# A nanobody against a Janus/Ocnus family protein

The target is a Janus/Ocnus family protein from Strongyloidea, or possibly one domain of it. Its binding site consists mostly of β-strands, with hydrophobic side chains beside a few charged ones.

Target sequence: MPLADVPDVDIDPSGTFKYILIKCTDNSTKEEKHIVRGYYKCHFHADVLKVAREAVGSAFKLKCVGGGRIKHDNAAKDILVYGYSQV

Starting nanobody: QVQLVESGGSLVQPGGSLRLSCAASGRTSSILAMGWFRQAPGKEREFVAAILWKVSLANYADSAKGRFTLSRDNTKNTVYLQMNSLKPDDTAVYYCAASRQFSLSSDESDYAYWGQGTQVTVSS

Modelled complex:
Amino acid sequence: MPLADVPDVDIDPSGTFKYILIKCTDNSTKEEKHIVRGYYKCHFHADVLKVAREAVGSAFKLKCVGGGRIKHDNAAKDILVYGYSQV
Amino acid sequence: QVQLVESGGSLVQPGGSLRLSCAASGRTSSILAMGWFRQAPGKEREFVAAILWKVSLANYADSAKGRFTLSRDNTKNTVYLQMNSLKPDDTAVYYCAASRQFSLSSDESDYAYWGQGTQVTVSS
Repeated sequence: MPLADVPDVDIDPSGTFKYILIKCTDNSTKEEKHIVRGYYKCHFHADVLKVAREAVGSAFKLKCVGGGRIKHDNAAKDILVYGYSQV
Repeated sequence: QVQLVESGGSLVQPGGSLRLSCAASGRTSSILAMGWFRQAPGKEREFVAAILWKVSLANYADSAKGRFTLSRDNTKNTVYLQMNSLKPDDTAVYYCAASRQFSLSSDESDYAYWGQGTQVTVSS
């Protein structure tokens, strides 16, 4: 799977939850991009990172560079991104 | 030190479209988000839209939803505001702003750098 096929943003459609900003590196090409992941069921940055690793697979190296919170209501097309702290 | 330069402001008829640009120069590595605000005569400046710099995640004021679209050009350090279905109430000076915070904020105080503004006039 090429790096371009890793979704730039994968977040739950509703709720208030932690998100992380991840540097995603293709292990073979060394190309990089930033991606955002956030899931309602995850309580810590490490939980979100674990889910993200399982989803993108071992072809990529994921490094958490920071995180915060998202309040998302996809039905209303509303999103707040706040509380960012750099690791 | 970051410089922001807006362009594309014009006179358009109601129902028309316009594309604003904001080019960033200087120490742009400090930018984590970009926003657009607008100020109509006699009114306070208000939030229009914001986009995260590293990923294409955006939020819009209610007045902009469904009509305006933010986008980025990674190769030009530029964000665009595509404005469709323009109304007389959209008449304002439009300001580009940049934040050192990774946030989709409607609060002016979260934005460290500001452009000079570009005039948009919607009139029959």

All structures and binding effects here are predicted by computation, and none has been measured. Numbering runs sequentially along each chain and follows no antibody scheme.

At the start, the binder's CDR2 lies against target V9, H34 to V36 and I79, while CDR3 reaches Y19, L21, V36, V81 and Y84. In the framework, binder K65 forms a salt bridge with target D78. Each trial changes the template, the best design so far, and is compared with it.

## Trial 1

The changes are N to G at position 59 and S to L at position 103. Binder N59 packs on target I79 and hydrogen-bonds to its backbone, while S103 grazes target V81.

The pair is worth a look, because it severely impairs predicted binding. No reliable pose emerges, and the template stays. Glycine has no side chain to make the bond, a plausible cost, though the leucine may contribute.

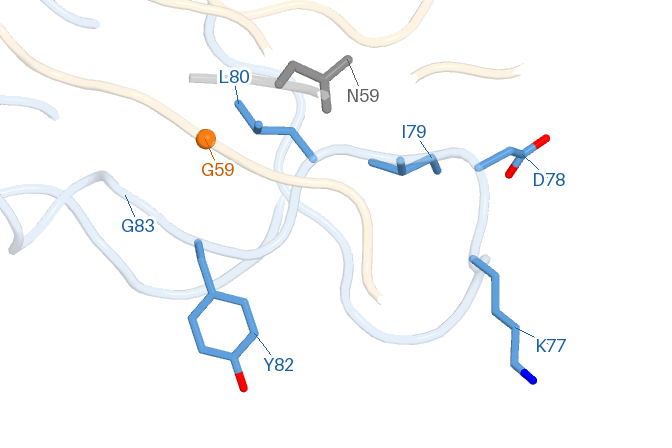
N to G at position 59 near target D78, I79 and L80, with the old side chain gray, the new one orange and target residues blue. Dashes in these pictures mark polar contacts in a single prediction; some don't hold up in repeat predictions, and the text doesn't count them.

## Trial 2

Next come F to V at position 102 and S to E at position 103. Binder F102 lies against target Y19, L21, V36 and Y84, and S103 just reaches V81.

With these changes, the modelled association deteriorates sharply. The binder cannot be placed with confidence, and both are dropped. Valine probably covers too little of the hydrophobic patch, and glutamate may put an unpaired charge beside it.

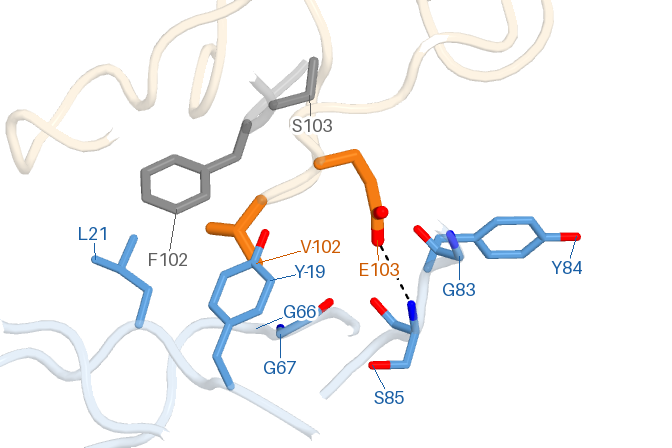
F to V at position 102 and S to E at position 103, with target Y19, L21 and Y84.

## Trial 3

Here L to Y at position 57 accompanies F to V at position 102. Binder L57 touches target V9 and I79, and F102 covers the patch around Y19.

Predicted binding goes down, so the template stands. The pose shifts: binder Y57 meets target V9, I11, V36 and I70, and binder V55 gains D8 and L21. V102 keeps Y19 and L21, adding a backbone hydrogen bond to Y19 and contact with G66 and G67, but loses V36 and Y84. Binder L104 also loses its backbone bond to target V81, which the new contacts may not repay.

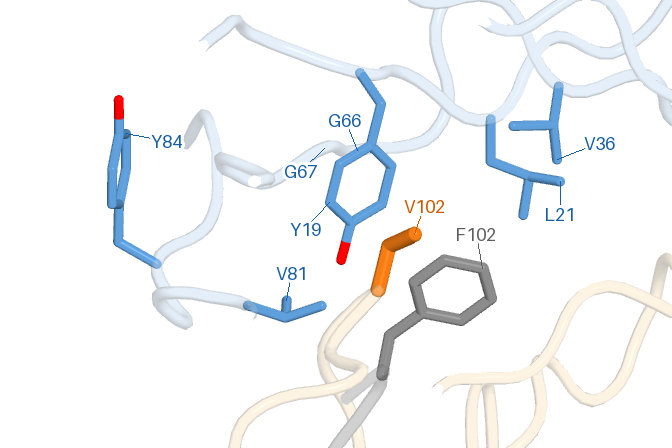
F to V at position 102 among target Y19, L21, V36, G66, G67 and Y84.

## Trial 4

This trial makes S to G at position 56 and S to P at position 106. Neither serine touches the target consistently.

The variant's computed affinity is higher, and it becomes the template. G56 makes no steady contact, P106 brushes target L80, and binder S103 gains a hydrogen bond to the V81 backbone. Proline may stiffen CDR3 and glycine may ease a turn in CDR2, but their contributions cannot be separated.

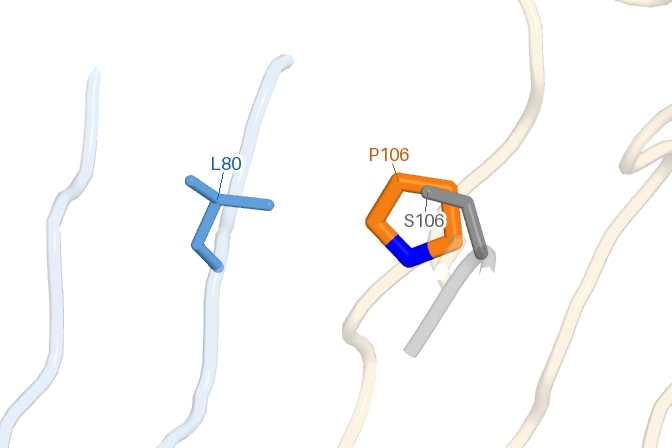
S to P at position 106 beside target L80.

## Trial 5

The changes are K to L at position 54 and R to E at position 100. Binder K54 rests on target H34, and R100 has no lasting contact.

This combination deserves a look, as it improves predicted binding. Both changes carry forward. L54 still rests on H34, and E100 stays clear of the target. Leucine may suit the histidine ring better, or the binder's reduced positive charge may help; the contacts do not settle it.

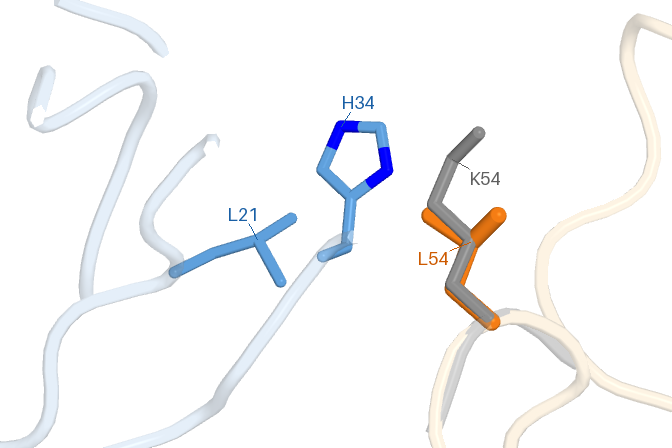
K to L at position 54, with target L21 and H34.

## Trial 6

Now Q to L at position 101 comes with D to Q at position 110. Neither original residue engages the target steadily.

With this pair, the predicted association becomes far weaker, and the template is kept. The replacements make no steady contact either, so the interface offers no explanation. An effect on the shape of CDR3 is possible.

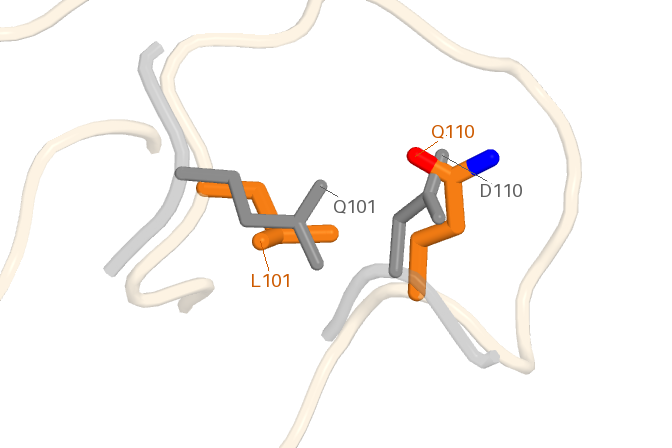
Q to L at position 101 and D to Q at position 110, with no target residue close enough to draw.

## Trial 7

This variant has N to L at position 59 and L to K at position 104. Binder N59 bonds to the target's I79 backbone, while L104 packs on target V81 and pairs with it backbone to backbone.

Computed binding drops steeply, with no trustworthy pose, and neither change is kept. Leucine cannot make the asparagine's hydrogen bond, and lysine brings charge to a hydrophobic contact. Either could be responsible.

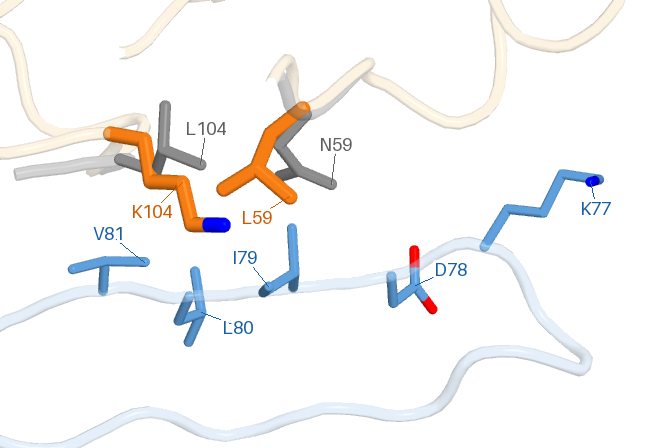
L to K at position 104 and N to L at position 59, laid onto the template's pose beside target I79, L80 and V81.

## Trial 8

The changes are M to V at position 34 and S to I at position 103. Binder M34 has no steady target contact, and S103 hydrogen-bonds to the target's V81 backbone.

Predicted affinity comes out higher, making this the new template. I103 gives up the hydrogen bond and lightly touches target V81 and Y82, while binder V34 remains out of contact. The branched isoleucine may favor an extended backbone along the target strand, though V34 could help from within the fold.

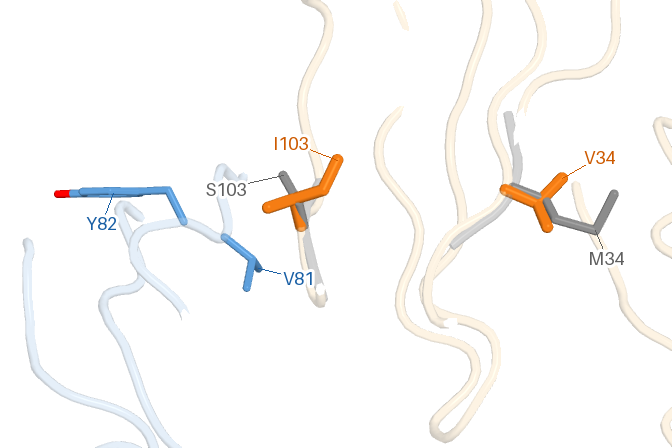
S to I at position 103 and M to V at position 34, with target V81 and Y82.

## Trial 9

Here we have F to Y at position 102 and I to W at position 103. Binder F102 now contacts target Y19, L21, V36, V81 and Y84, while I103 skims V81 and Y82.

These changes merit a look, because they greatly impair modelled binding. Both are discarded. Y102 gains a backbone hydrogen bond to Y19 but loses V81, and W103 only grazes V81 and Y84. The added hydroxyl or the bulky indole may fit poorly, although such modest contact differences hardly explain the loss.

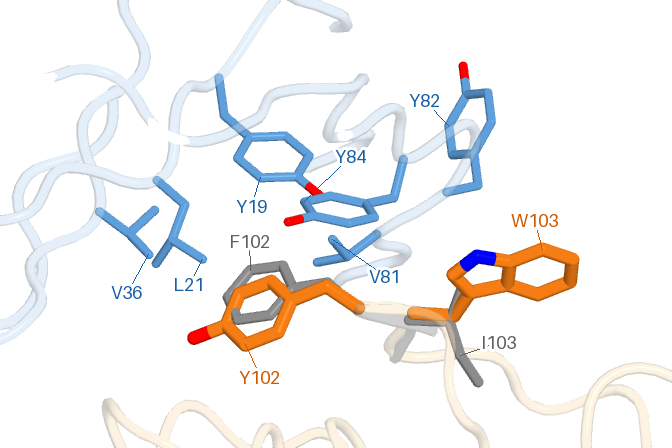
F to Y at position 102 and I to W at position 103, with target Y19, L21, V36, V81, Y82 and Y84.

## Trial 10

This trial makes I to S at position 103 and P to S at position 106, both starting residues. Binder I103 lightly touches target V81 and Y82, and P106 now packs on L80.

With the two serines, the computed association deteriorates greatly, so the template holds. S103 only grazes V81, S106 leaves L80, and binder K65 stops packing on target K77. This suggests that isoleucine, proline or both help seat CDR3.

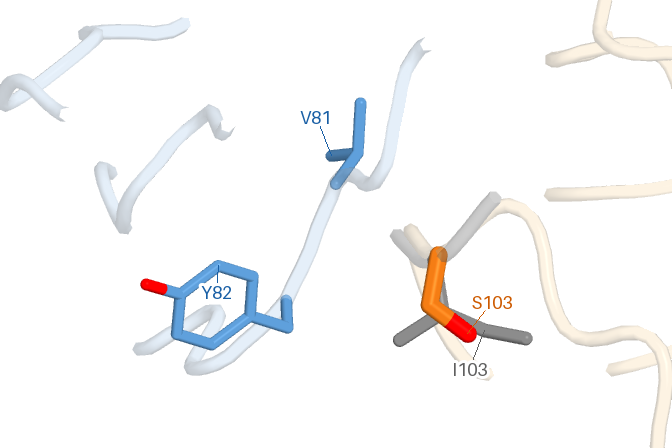
I to S at position 103 beside target V81 and Y82.

## Trial 11

Next are L to K at position 52 and L to W at position 104. Both binder leucines pack on target V81, and L104 also bonds to its backbone.

Predicted binding falls a long way, no dependable pose is found, and the template remains. A charge and a large ring around the same valine probably disrupt its snug aliphatic packing.

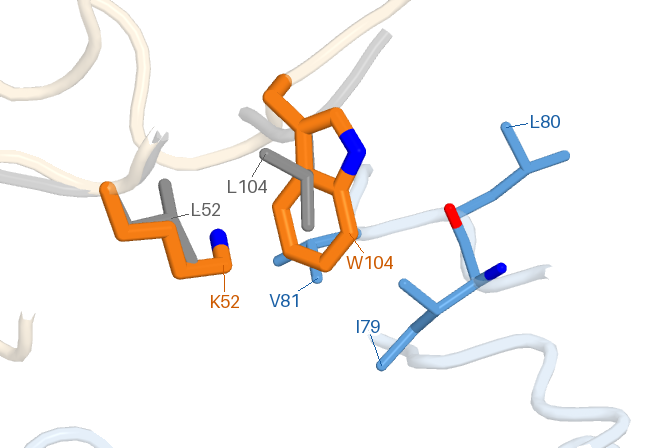
L to W at position 104 and L to K at position 52, laid onto the template's pose near target I79, L80 and V81.

## Trial 12

The changes are L to V at position 32 and L to F at position 104. Binder L32 just reaches target Y84, and L104 holds V81 through side chain and backbone.

This variant's expected affinity is much lower, and it is set aside without a convincing pose. Phenylalanine is hydrophobic, so shape may matter at 104, where lysine and tryptophan also accompany a lost pose. V32 could share the blame.

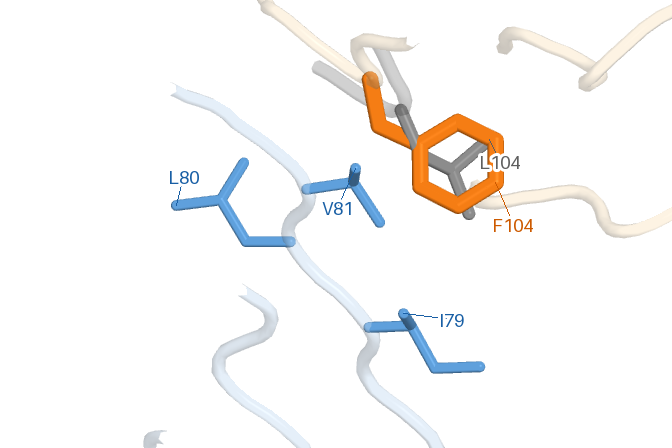
L to F at position 104 beside target I79, L80 and V81.

## Trial 13

Now N to D at position 59 joins I to V at position 103. Binder N59 bonds to the target's I79 backbone, and I103 brushes V81 and Y82.

The pair is worth examining, since it badly impairs predicted binding. The pose becomes uncertain, and the template stays. Aspartate has asparagine's shape but cannot donate a side-chain hydrogen bond, and it brings negative charge near target D78. That seems likelier to matter than trimming the isoleucine, though neither is tested alone.

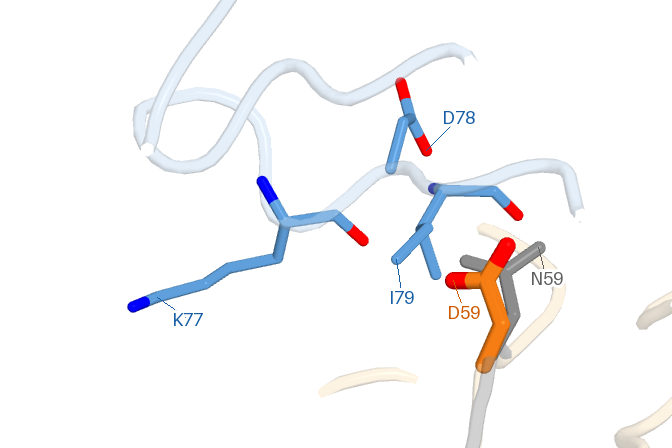
N to D at position 59, laid onto the template's pose near target K77, D78 and I79.

## Trial 14

This variant carries L to T at position 57 and I to T at position 103. Binder L57 packs on target V9 and I79, and I103 lies lightly on V81 and Y82.

With both threonines, the modelled association weakens drastically. There is no credible pose, and they are dropped. Smaller, more polar side chains probably leave these hydrophobic surfaces poorly covered.

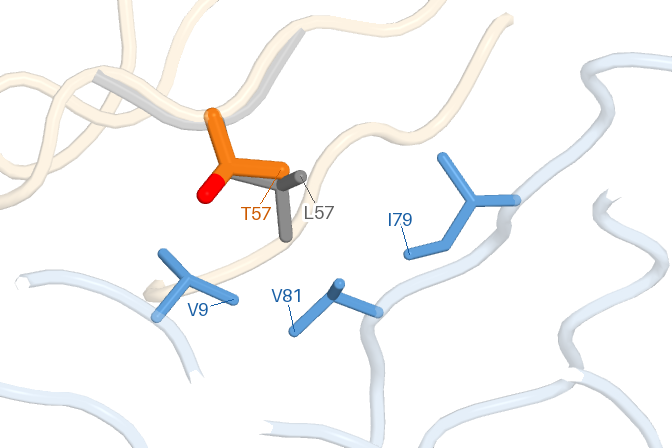
L to T at position 57, laid onto the template's pose near target V9, I79 and V81.

## Trial 15

The changes are L to T at position 32 and L to M at position 54. Binder L32 grazes target Y84, and L54 sits against H34.

Computed binding goes down, and the template is retained. T32 loses the touch on Y84, while M54 keeps H34. That lost contact or methionine's flexibility may cost something, but the evidence is thin.

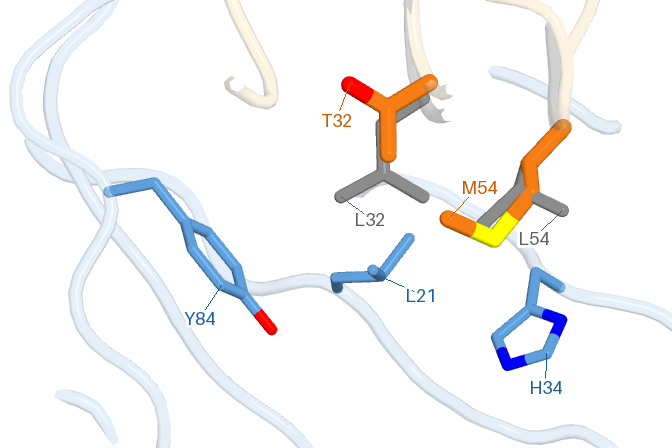
L to M at position 54 and L to T at position 32, with target L21, H34 and Y84.

## Trial 16

Here L to F at position 32 comes with N to Y at position 59. Binder L32 skims target Y84, while N59 packs on and hydrogen-bonds to I79.

Predicted affinity is lower, so neither change carries forward. F32 has no steady contact, Y59 packs on target D78 and I79 without the hydrogen bond, and binder L57 loses V9. The ring may partly compensate for the bond, since a pose survives here, unlike in the glycine, leucine and aspartate variants.

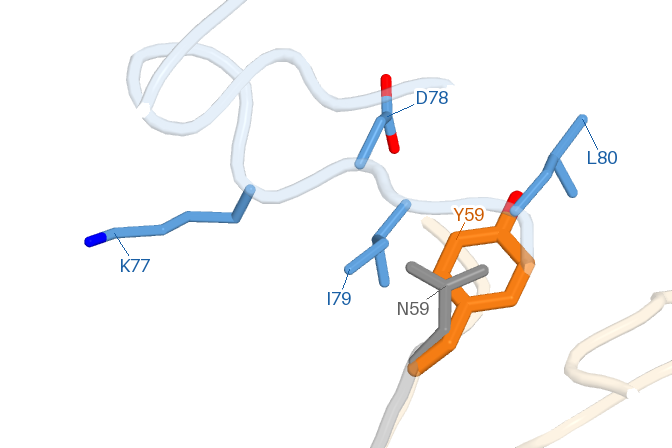
N to Y at position 59 beside target K77, D78, I79 and L80.

## Trial 17

This trial makes V to Y at position 55 and F to G at position 102. Binder V55 nestles among target V9, H34, I35 and V36, and F102 spans Y19, L21, V36, V81 and Y84.

The combination is worth a look, because it strongly impairs predicted binding. No reliable pose remains, and the template stands. Tyrosine probably crowds the valine's niche, while glycine leaves the hydrophobic patch bare.

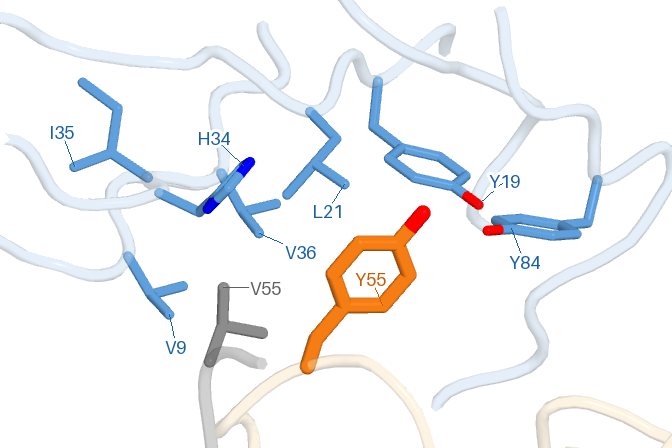
V to Y at position 55 among target V9, H34, I35 and V36.

## The best design and what the target wants

The best design comes from trial 8 and is predicted to bind far better than the start, with a confidently modelled interface. It carries V34, L54, G56, E100, I103 and P106.

Final sequence: QVQLVESGGSLVQPGGSLRLSCAASGRTSSILAVGWFRQAPGKEREFVAAILWLVGLANYADSAKGRFTLSRDNTKNTVYLQMNSLKPDDTAVYYCAASEQFILSPDESDYAYWGQGTQVTVSS

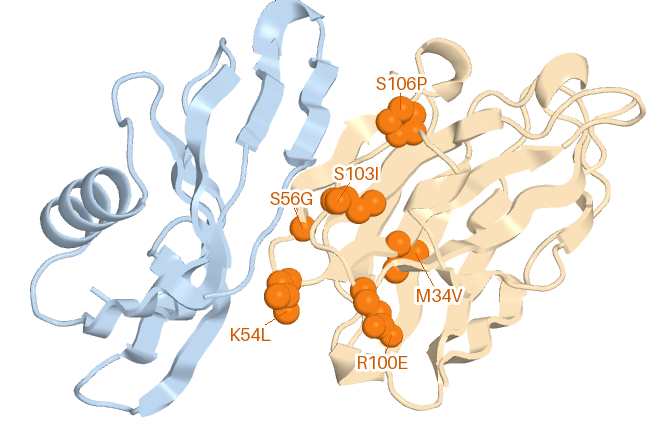
The final complex, with the target pale blue, the binder pale orange and side chains that differ from the start as orange spheres.

Because the changes come in pairs, preferences at single positions are inferences. In CDR3, the predictions favor phenylalanine at 102 over the patch around target Y19, L21 and V36, and leucine at 104, whose backbone pairs with target V81. Isoleucine at 103 and proline at 106, against target L80, complete the favored loop.

In CDR2, they favor aliphatic side chains: L52 on target V81, L54 on H34, a compact V55 against H34 to V36, and L57 on V9 and I79. Position 59 does best as asparagine, bonded to the target's I79 backbone. Framework residues K65 and R72, never varied, form salt bridges with target D78 and D8.

The predictions disfavor charge around target V81, aromatic rings at binder positions 55, 57 and 104, a smaller side chain at 102, and any tested replacement of N59. Replacing binder Q101 and D110 together is also predicted to be costly, although neither steadily touches the target.